A histidine in a short loop, the first residue of the His-Pro-Asp motif typical of J-domains, is the landmark of this site on the Fe-S protein assembly co-chaperone HscB from a Deltaproteobacteria bacterium. All structures and binding outcomes described here were computed, not measured.

Target sequence: MEPTPPTPAPQEAVARVRCWQCGTTNVPSLFCLTCDAIQALAAQTDYFRILGIERRLDLDLDHLQRRYFDLSRRLHPDVHLRGPAQARIASLGNTAMLNRAYRTLRDPVERGIYWLGLHGETLGGKNHRVPPDLAALVFEVQEKLEVLRQQDGAASALRDEIRRIRATLEDQRQAHLAALARNFARWDTRAADTAALTQELKAALSAIKYLRTLMRDVDKELER

Starting sequence of the 83-residue minibinder: QDDDDRDRDEDIDLERFLRYFEELYQLYEELYRRMDRDLGGDDDEDDDEDEEEIWDIFDEIDDLFEAMVEILNRLLQEMQERQ

Folding the sequences together gives this model.
């Protein structure tokens, strides 16, 4: 399965669909609003609509999880195994979409990337999205990791230096996660400058993703 | 001869499809169980390992769904060819 990037124009009126069971025309939903029959949703359906929650960035994760459990149990293919073909097919497709929506919205980094896509933006590009203050730490830790890879013995002093740098990288990751949370709150309160919020969002997301990868590499080498 | 081979292939596909339903049910039960434990919200390494396992289960579920959709597409095509 390959993800398709979302099309930029998500605020347009949603085309109504006819229920395969009762024939009533309604807005798209996982279950017909009239007869409750499970309905096949289009692959590009908005994740917030799939989960039936408000479109906002600062999500109540407990509420999100409760929505997921409720919908997941009602969609489960076992429930529809002996039903009409339309229900069986919709169950499989909708469950996959529900899982993808939940996984995306639960993780603040993936949620932010998804949100960029709703506004016609992508994380894209590299180099200039990483805060300059990380560059020195990155070069230092990469140099020390290369030295560590070349040694055949216990290098306890070098490992301690790397662990200290790792602790600093973790502090930076947490600072960027906090910046991400503040950005989310400002989006939700309709802070005026969407372009500025977008640039801040891209910067925080890029830094967090870069740090996750780097710290994974550091941990792998320390566990050798 | 040709019809016998096609019927045999359809029976194998249907049995595989139904077995996938059982596997899917087991995966969801495991997923729900781990997600309930993850609600603790602390920062220790055990929470990180549980999170990684939850994502692995989601990946297995996605793979299983893809396989089931593939079988459905084949069965639908077989039905259309008989008309």
């Amino acid at each position: 399965m390959e993800p398709t990037p979302p099309t930029p124009a998500p605020q347009e009126a949603v085309a109504r669909v006819r229920c395969w069971q009762c024939g009533t025309t309604n807005v798209p939903s996982l279950f017909c609003l009239t007869c409750d029959a499970i309905q096949a949703l289009a692959a590009q359906t908005d994740y917030f609509r799939i989960l039936g929650i408000e479109r906002r960035l600062d999500l109540d994760l407990d509420h999100l999880q409760r929505r997921y459990f409720d919908l997941s149990r009602r969609l489960h293919p076992d429930v529809h195994l002996r039903g009409p073909a339309q229900a069986r097919i919709a169950s499989l497709g909708n469950t996959a979409m529900l899982n993808r929506a939940y996984r995306t919205l639960r993780d603040p980094v993936e949620r932010g990337i998804y949100w960029l896509g709703l506004h016609g933006e992508t994380l894209g590009g590299k180099n200039h999205r990483v805060p300059p203050d990380l560059a020195a730490l990155v070069f230092e830790v990469q140099e020390k990791l290369e030295v560590l890879r070349q040694q055949d013995g216990a290098a306890s002093a070098l490992r301690d230096e790397i662990r200290r740098i790792r602790a600093t990288l973790e502090d930076q990751r947490q600072a960027h996660l906090a910046a991400l949370a503040r950005n989310f709150a400002r989006w939700d309160t309709r802070a005026a400058d969407t372009a500025a919020l977008t640039q801040e969002l891209k910067a925080a997301l890029s830094a967090i993703k870069y740090l996750r990868t780097l710290m994974r590499d550091v941990d792998k080498e320390l566990e050798r | 001869q040709d019809d016998d081979d096609r019927d045999r292939d359809e029976d194998i596909d249907l049995e595989r499809f139904l077995r996938y339903f059982e596997e899917l049910y087991q995966l969801y039960e495991e997923l729900y169980r781990r997600m309930d434990r993850d609600l603790g919200g602390d920062d220790d390494e055990d929470d990180d390992e549980d999170e990684e396992e939850i994502w692995d289960i989601f990946d297995e579920i996605d793979d299983l769904f893809e396989a089931m959709v593939e079988i459905l597409n084949r069965l639908l095509q077989e039905m259309q060819e008989r008309q």

The binder had two helices joined by a loop, and initially could not be placed on the target with confidence. Each trial modified the working design, the best one up to that point, and was compared with it. Substitutions always refer to the binder.

## Trial 1

Incorporating M35->I in helix 1 was predicted to reduce affinity. Isoleucine is branched and less flexible than methionine, but neither design docked reliably, so contacts could not explain the loss.

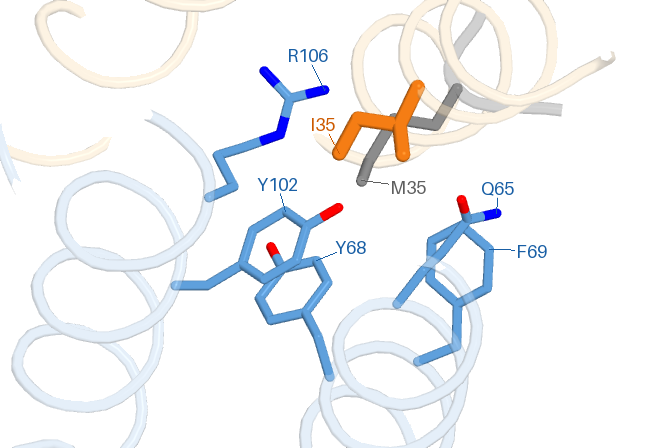
M35->I near target Q65, F69 and Y102, with the old side chain in gray, the new one in orange and target residues in blue. Throughout, dashed lines are the polar contacts of just the one model drawn; the description keeps to bonds found in a majority of the models.

## Trial 2

Predicted binding after Y32->Q and D36->Y in helix 1 and W55->R in helix 2 was worse than that of the working design. Two aromatic residues became polar and an acid became aromatic. The binder's position remained uncertain, and no single substitution could be blamed.

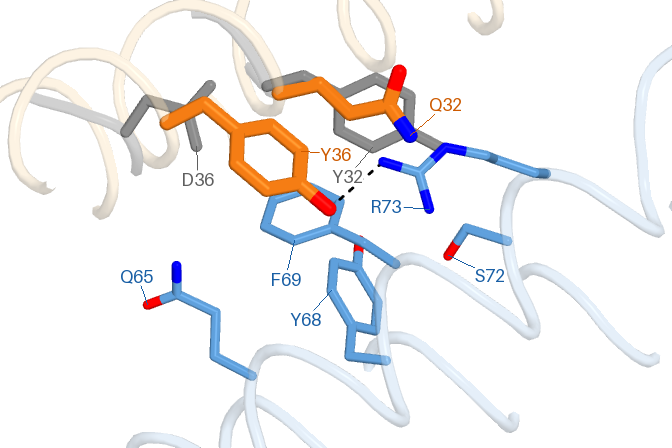
Y32->Q and D36->Y near target Q65, F69, S72 and R73.

## Trial 3

If M35->L were made in helix 1, modelled binding would probably be about the same. Leucine preserved the size and hydrophobic character of methionine, and the binder still lacked a well-defined position. The substitution was not kept.

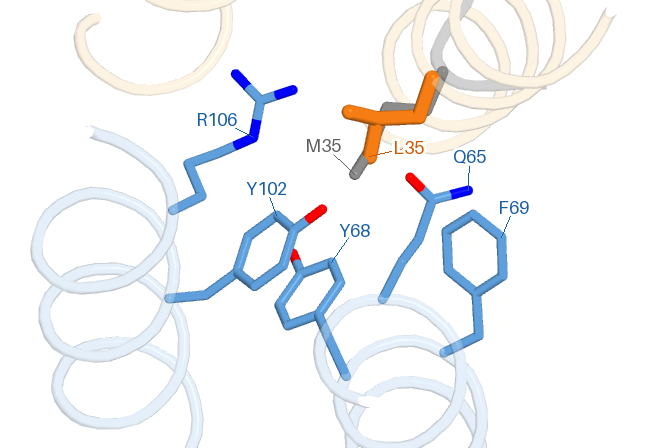
M35->L near target Q65, F69 and Y102.

## Trial 4

Incorporating W55->Q in helix 2 was predicted to weaken binding. Both polar replacements of this tryptophan had now appeared in poorer designs, hinting that its large ring was useful, although no trustworthy complex showed how.

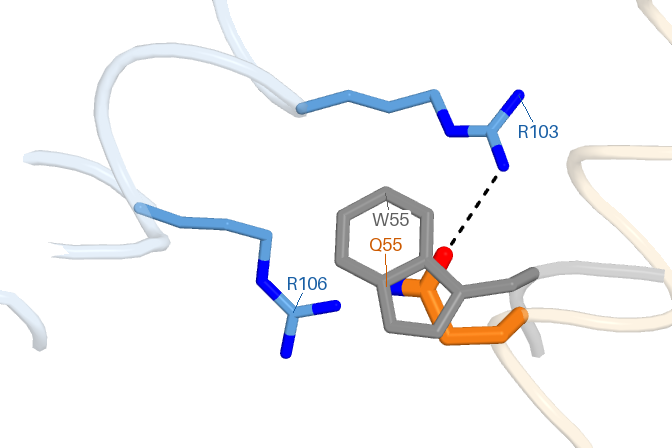
W55->Q near target R103 and R106.

## Trial 5

Computed binding after L39->S was worse than that of the working design. A hydrophobic side chain in the binder's loop became small and polar, but with docking still unresolved, the cause was unclear. The starting sequence remained the working design.

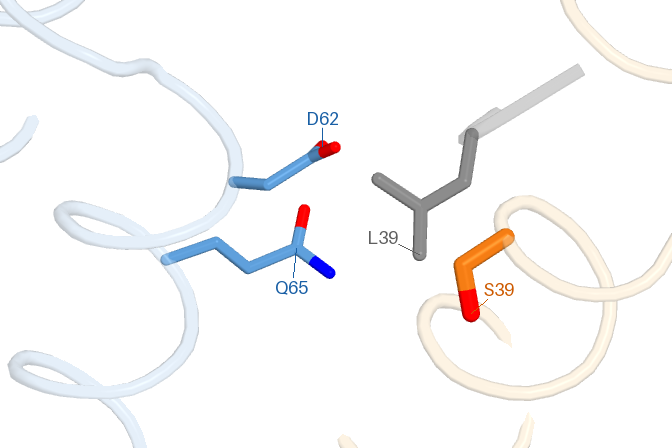
L39->S near target D62 and Q65.

## Trial 6

If L14->E, F21->L and M35->I were made together in helix 1, binding would probably be improved, according to the prediction. The binder now took up a definite position. Its L21 rested against target P77 and L81, and its I35 against target Q65, F69 and Y102, both largely nonpolar surfaces suited to aliphatic side chains. E14 had no consistent partner.

M35->I alone had been unfavorable, so the gain apparently required at least one of the other substitutions. All three were carried forward.

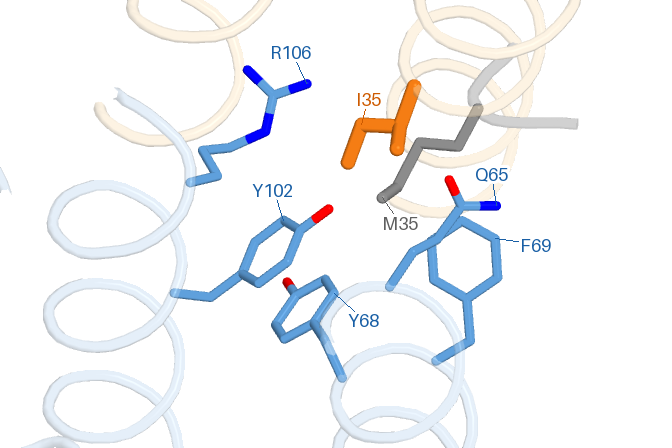
M35->I with target Q65, Y68, F69, Y102 and R106.

## Trial 7

Incorporating I54->M, F58->D and F65->Y in helix 2 was predicted to reduce affinity sharply. Binder I54 had only grazed target R106, but F58 had nestled among target Y68, N99, Y102 and R103, and F65 had lain against target P77, L92 and T95. The variant no longer docked reliably. A charge in place of one contacting ring and a hydroxyl on the other were both plausible causes, but were not tested separately.

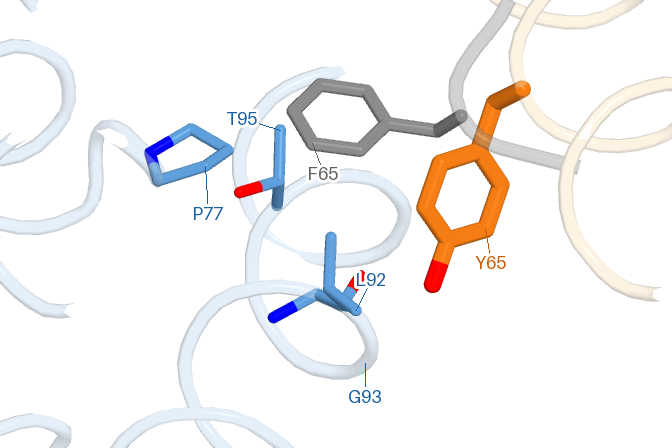
F65->Y with target P77, L92 and T95, the variant laid onto the earlier design's pose.

## Trial 8

Predicted binding after L21->Q in helix 1 and D62->L and F65->L in helix 2 was far worse than that of the working design, and the placement became uncertain. Glutamine brought a polar group to the spot facing target P77 and L81, leucine at 62 could not keep the salt bridge to target R103, and leucine at 65 offered less surface to target P77, L92 and T95. Their individual effects were unresolved.

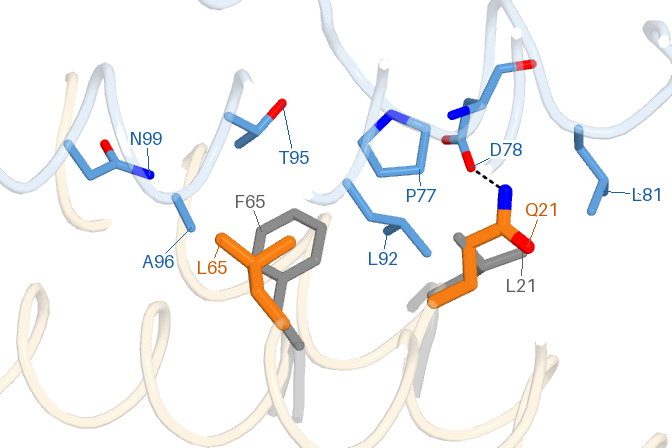
F65->L and L21->Q with target P77, L81, L92 and T95.

## Trial 9

If I54->E were made in helix 2, modelled binding would probably be severely compromised. The binder lost its defined position, which the isoleucine's marginal contact with target R106 did not explain. A glutamate might have been expected to pair with that arginine. Possibly the isoleucine supported the binder's own fold, or this already acidic stretch could not take another negative charge.

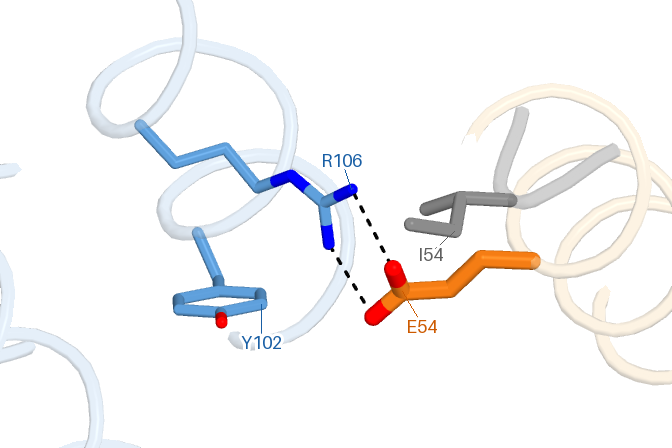
I54->E with target Y102 and R106.

## Trial 10

Incorporating F58->I, D59->E and F65->G in helix 2 was predicted to lower affinity greatly, and no dependable complex emerged. Isoleucine removed the ring that had sat beside target Y68 and Y102, and glutamate lengthened an acid already paired with target R103. Glycine left no side chain for target P77, L92 and T95, and it also tends to destabilize helices. Any of these could have contributed.

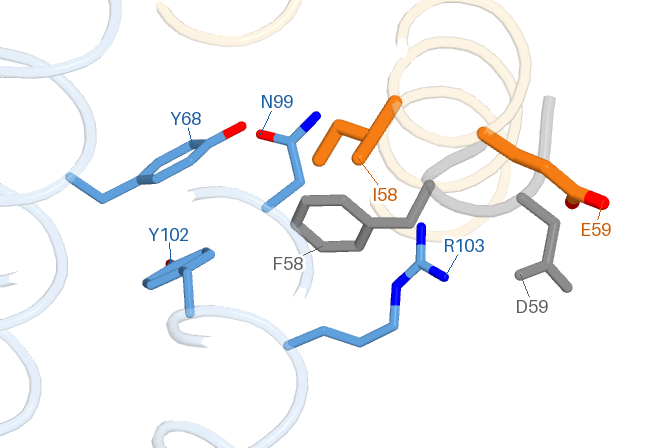
F58->I and D59->E with target Y68, N99, Y102 and R103.

## Trial 11

Computed binding after L21->Y and L24->V in helix 1 and D48->W in helix 2 was on par with that of the working design. Binder Y21 kept the contacts with target P77 and L81, whereas the shorter V24 lost those with target H76 and P77. W48 lay against target R173, M215 and R216, where the aspartate had only brushed R173.

Elsewhere, binder E14 and F17 reached target R88 and F17 also met target L81, while binder Y32 parted from target R73. Gains and losses may have cancelled, and the substitutions were not kept.

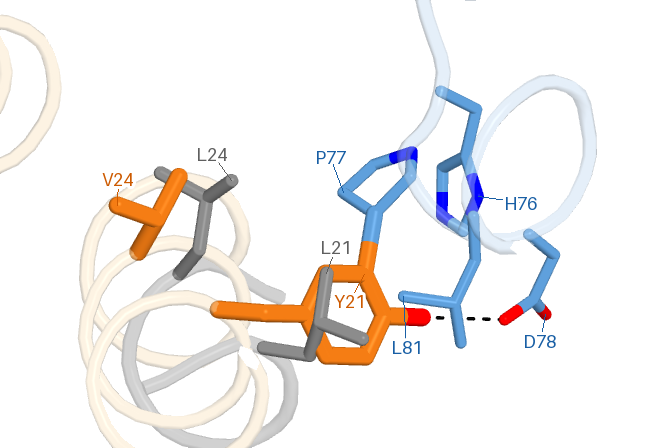
L21->Y and L24->V with target H76, P77, D78 and L81.

## Trial 12

If Y25->N, Y28->D and Y32->H were made in helix 1, predicted binding would be greatly improved. Binder Y25 had scarcely reached target H76, and Y28 had simply leaned on it. Now N25 hydrogen-bonded to target H76 and D78, and D28 to H76. H32 stayed against target F69, giving up the tyrosine's contact with target R73 and its hydrogen bond to target S72.

Binder F17 and L18 also met target L81, and binder E14 formed a salt bridge with target R88. Smaller polar side chains probably matched the His-Pro-Asp loop better and let the helix settle closer, though no substitution could be credited alone. This became the working design.

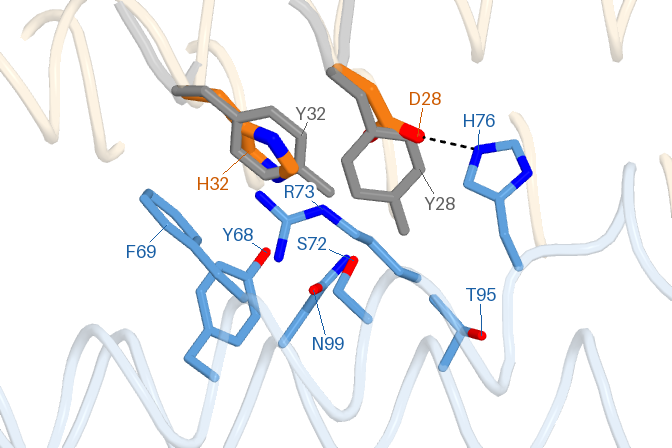
Y32->H and Y28->D with target F69, S72, R73 and H76.

## Trial 13

Incorporating D38->N in the loop and D48->R and E51->K in helix 2 was predicted to leave affinity essentially unchanged. Binder N38 traded a salt bridge with target R106 for a backbone hydrogen bond. R48 lost the salt bridge to target R173 and faced like charges there and at target R166. K51 gave up target R106 but paired with target D107, which the glutamate had opposed, while nearing the positive target R212. Binder L39 also lost touch with target L61.

These charge pairs were perhaps exposed enough to be exchangeable. The working design was retained.

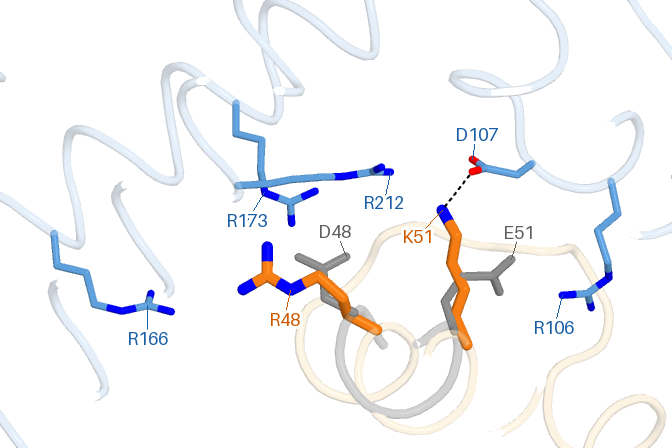
D48->R and E51->K with target R106, D107, R166, R173 and R212.

## Trial 14

Predicted binding after F65->L in helix 2 was better than that of the working design. The phenylalanine had touched target L92, T95 and A96, and the leucine kept T95 and A96. The gain therefore came without a new partner, perhaps because a smaller hydrophobic side chain fitted more easily against these small residues.

The same substitution had been part of trial 8, suggesting that its companions or the earlier background caused that loss. L65 was carried forward.

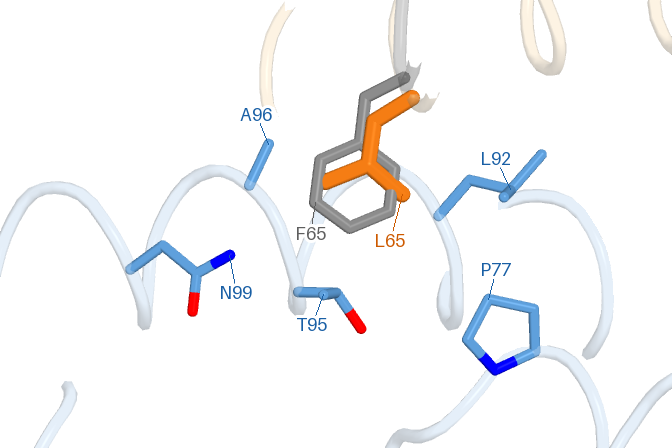
F65->L with target L92, T95 and A96.

## Trial 15

If F17->H and L24->F in helix 1 and V69->I in helix 2 were made, modelled binding would probably be badly compromised. Binder F17 had covered target L81 and L92, but H17 only skimmed L92. F24 added target H76 and T95 to its contact with P77, and I69 stayed on target L92.

Binder L21 lost target D78, and binder W55 lost target E110 and its backbone hydrogen bond to target R103, suggesting a shift across the interface. None of the substitutions was kept.

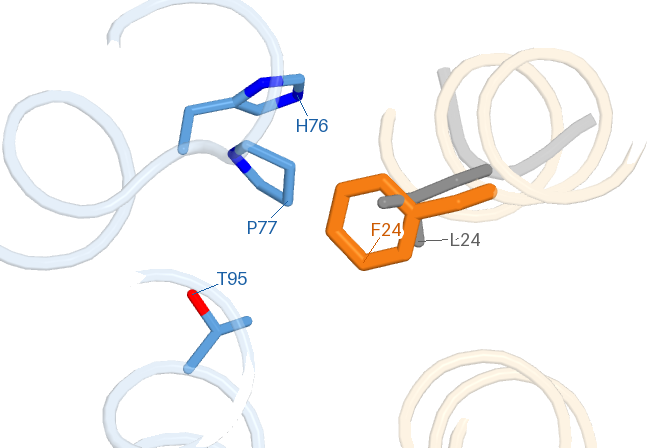
L24->F with target H76, P77 and T95.

## Trial 16

Incorporating F17->H alone was predicted to reduce affinity greatly. The histidine made only faint contact with target L81 and L92, probably because its smaller, polar ring was a poor match for two leucines. Farther away, binder N25 and W55 lost hydrogen bonds to target D78 and R103, binder F58 left target Y68, and binder E51 approached the like charge of target D107.

This substitution was enough to produce a large loss, so the effects of L24->F and V69->I remained unknown.

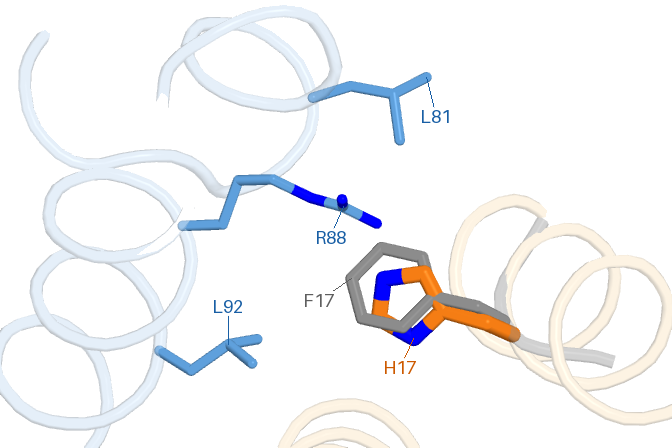
F17->H with target L81, R88 and L92.

## The final design

The best design came from trial 14 and carried L14->E, F21->L, Y25->N, Y28->D, Y32->H, M35->I and F65->L. It had a confidently modelled interface and was predicted to bind far better than the starting design.

Final sequence: QDDDDRDRDEDIDEERFLRYLEELNQLDEELHRRIDRDLGGDDDEDDDEDEEEIWDIFDEIDDLLEAMVEILNRLLQEMQERQ

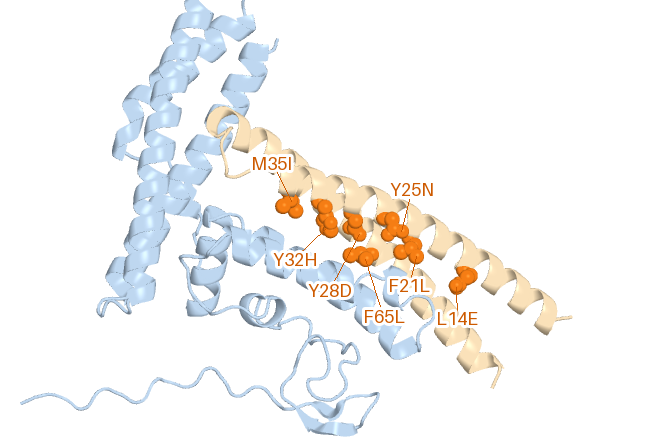
The final complex, with the target in pale blue, the binder in pale orange and side chains that differ from the start as orange spheres.

The predictions favored hydrophobic cover for target P77, L81 and L92, supplied by binder F17, L18, L21 and L24, with phenylalanine clearly preferred to histidine at 17. On helix 2, they favored leucine over phenylalanine at 65, facing target T95 and A96, while binder M68, V69, L72 and L76 continued the nonpolar face toward target L92, I89 and A85.

Beside this patch, the favored design offered short hydrogen-bonding side chains at 25 and 28 to target H76 and D78, and set H32 and I35 against target F69. Around target R103, it combined the rings of W55 and F58 with the acids D59 and D62, although only W55 was tested alone. The acids at 38, 48 and 51 appeared replaceable as a group.

The predictions argued against polar residues at 17 or 55, serine at 39 and glutamate at 54. More tentatively, since these changes came only in combinations, they disfavored retaining the tyrosines at 25, 28 and 32, removing the ring at 58, or giving up the acid at 62.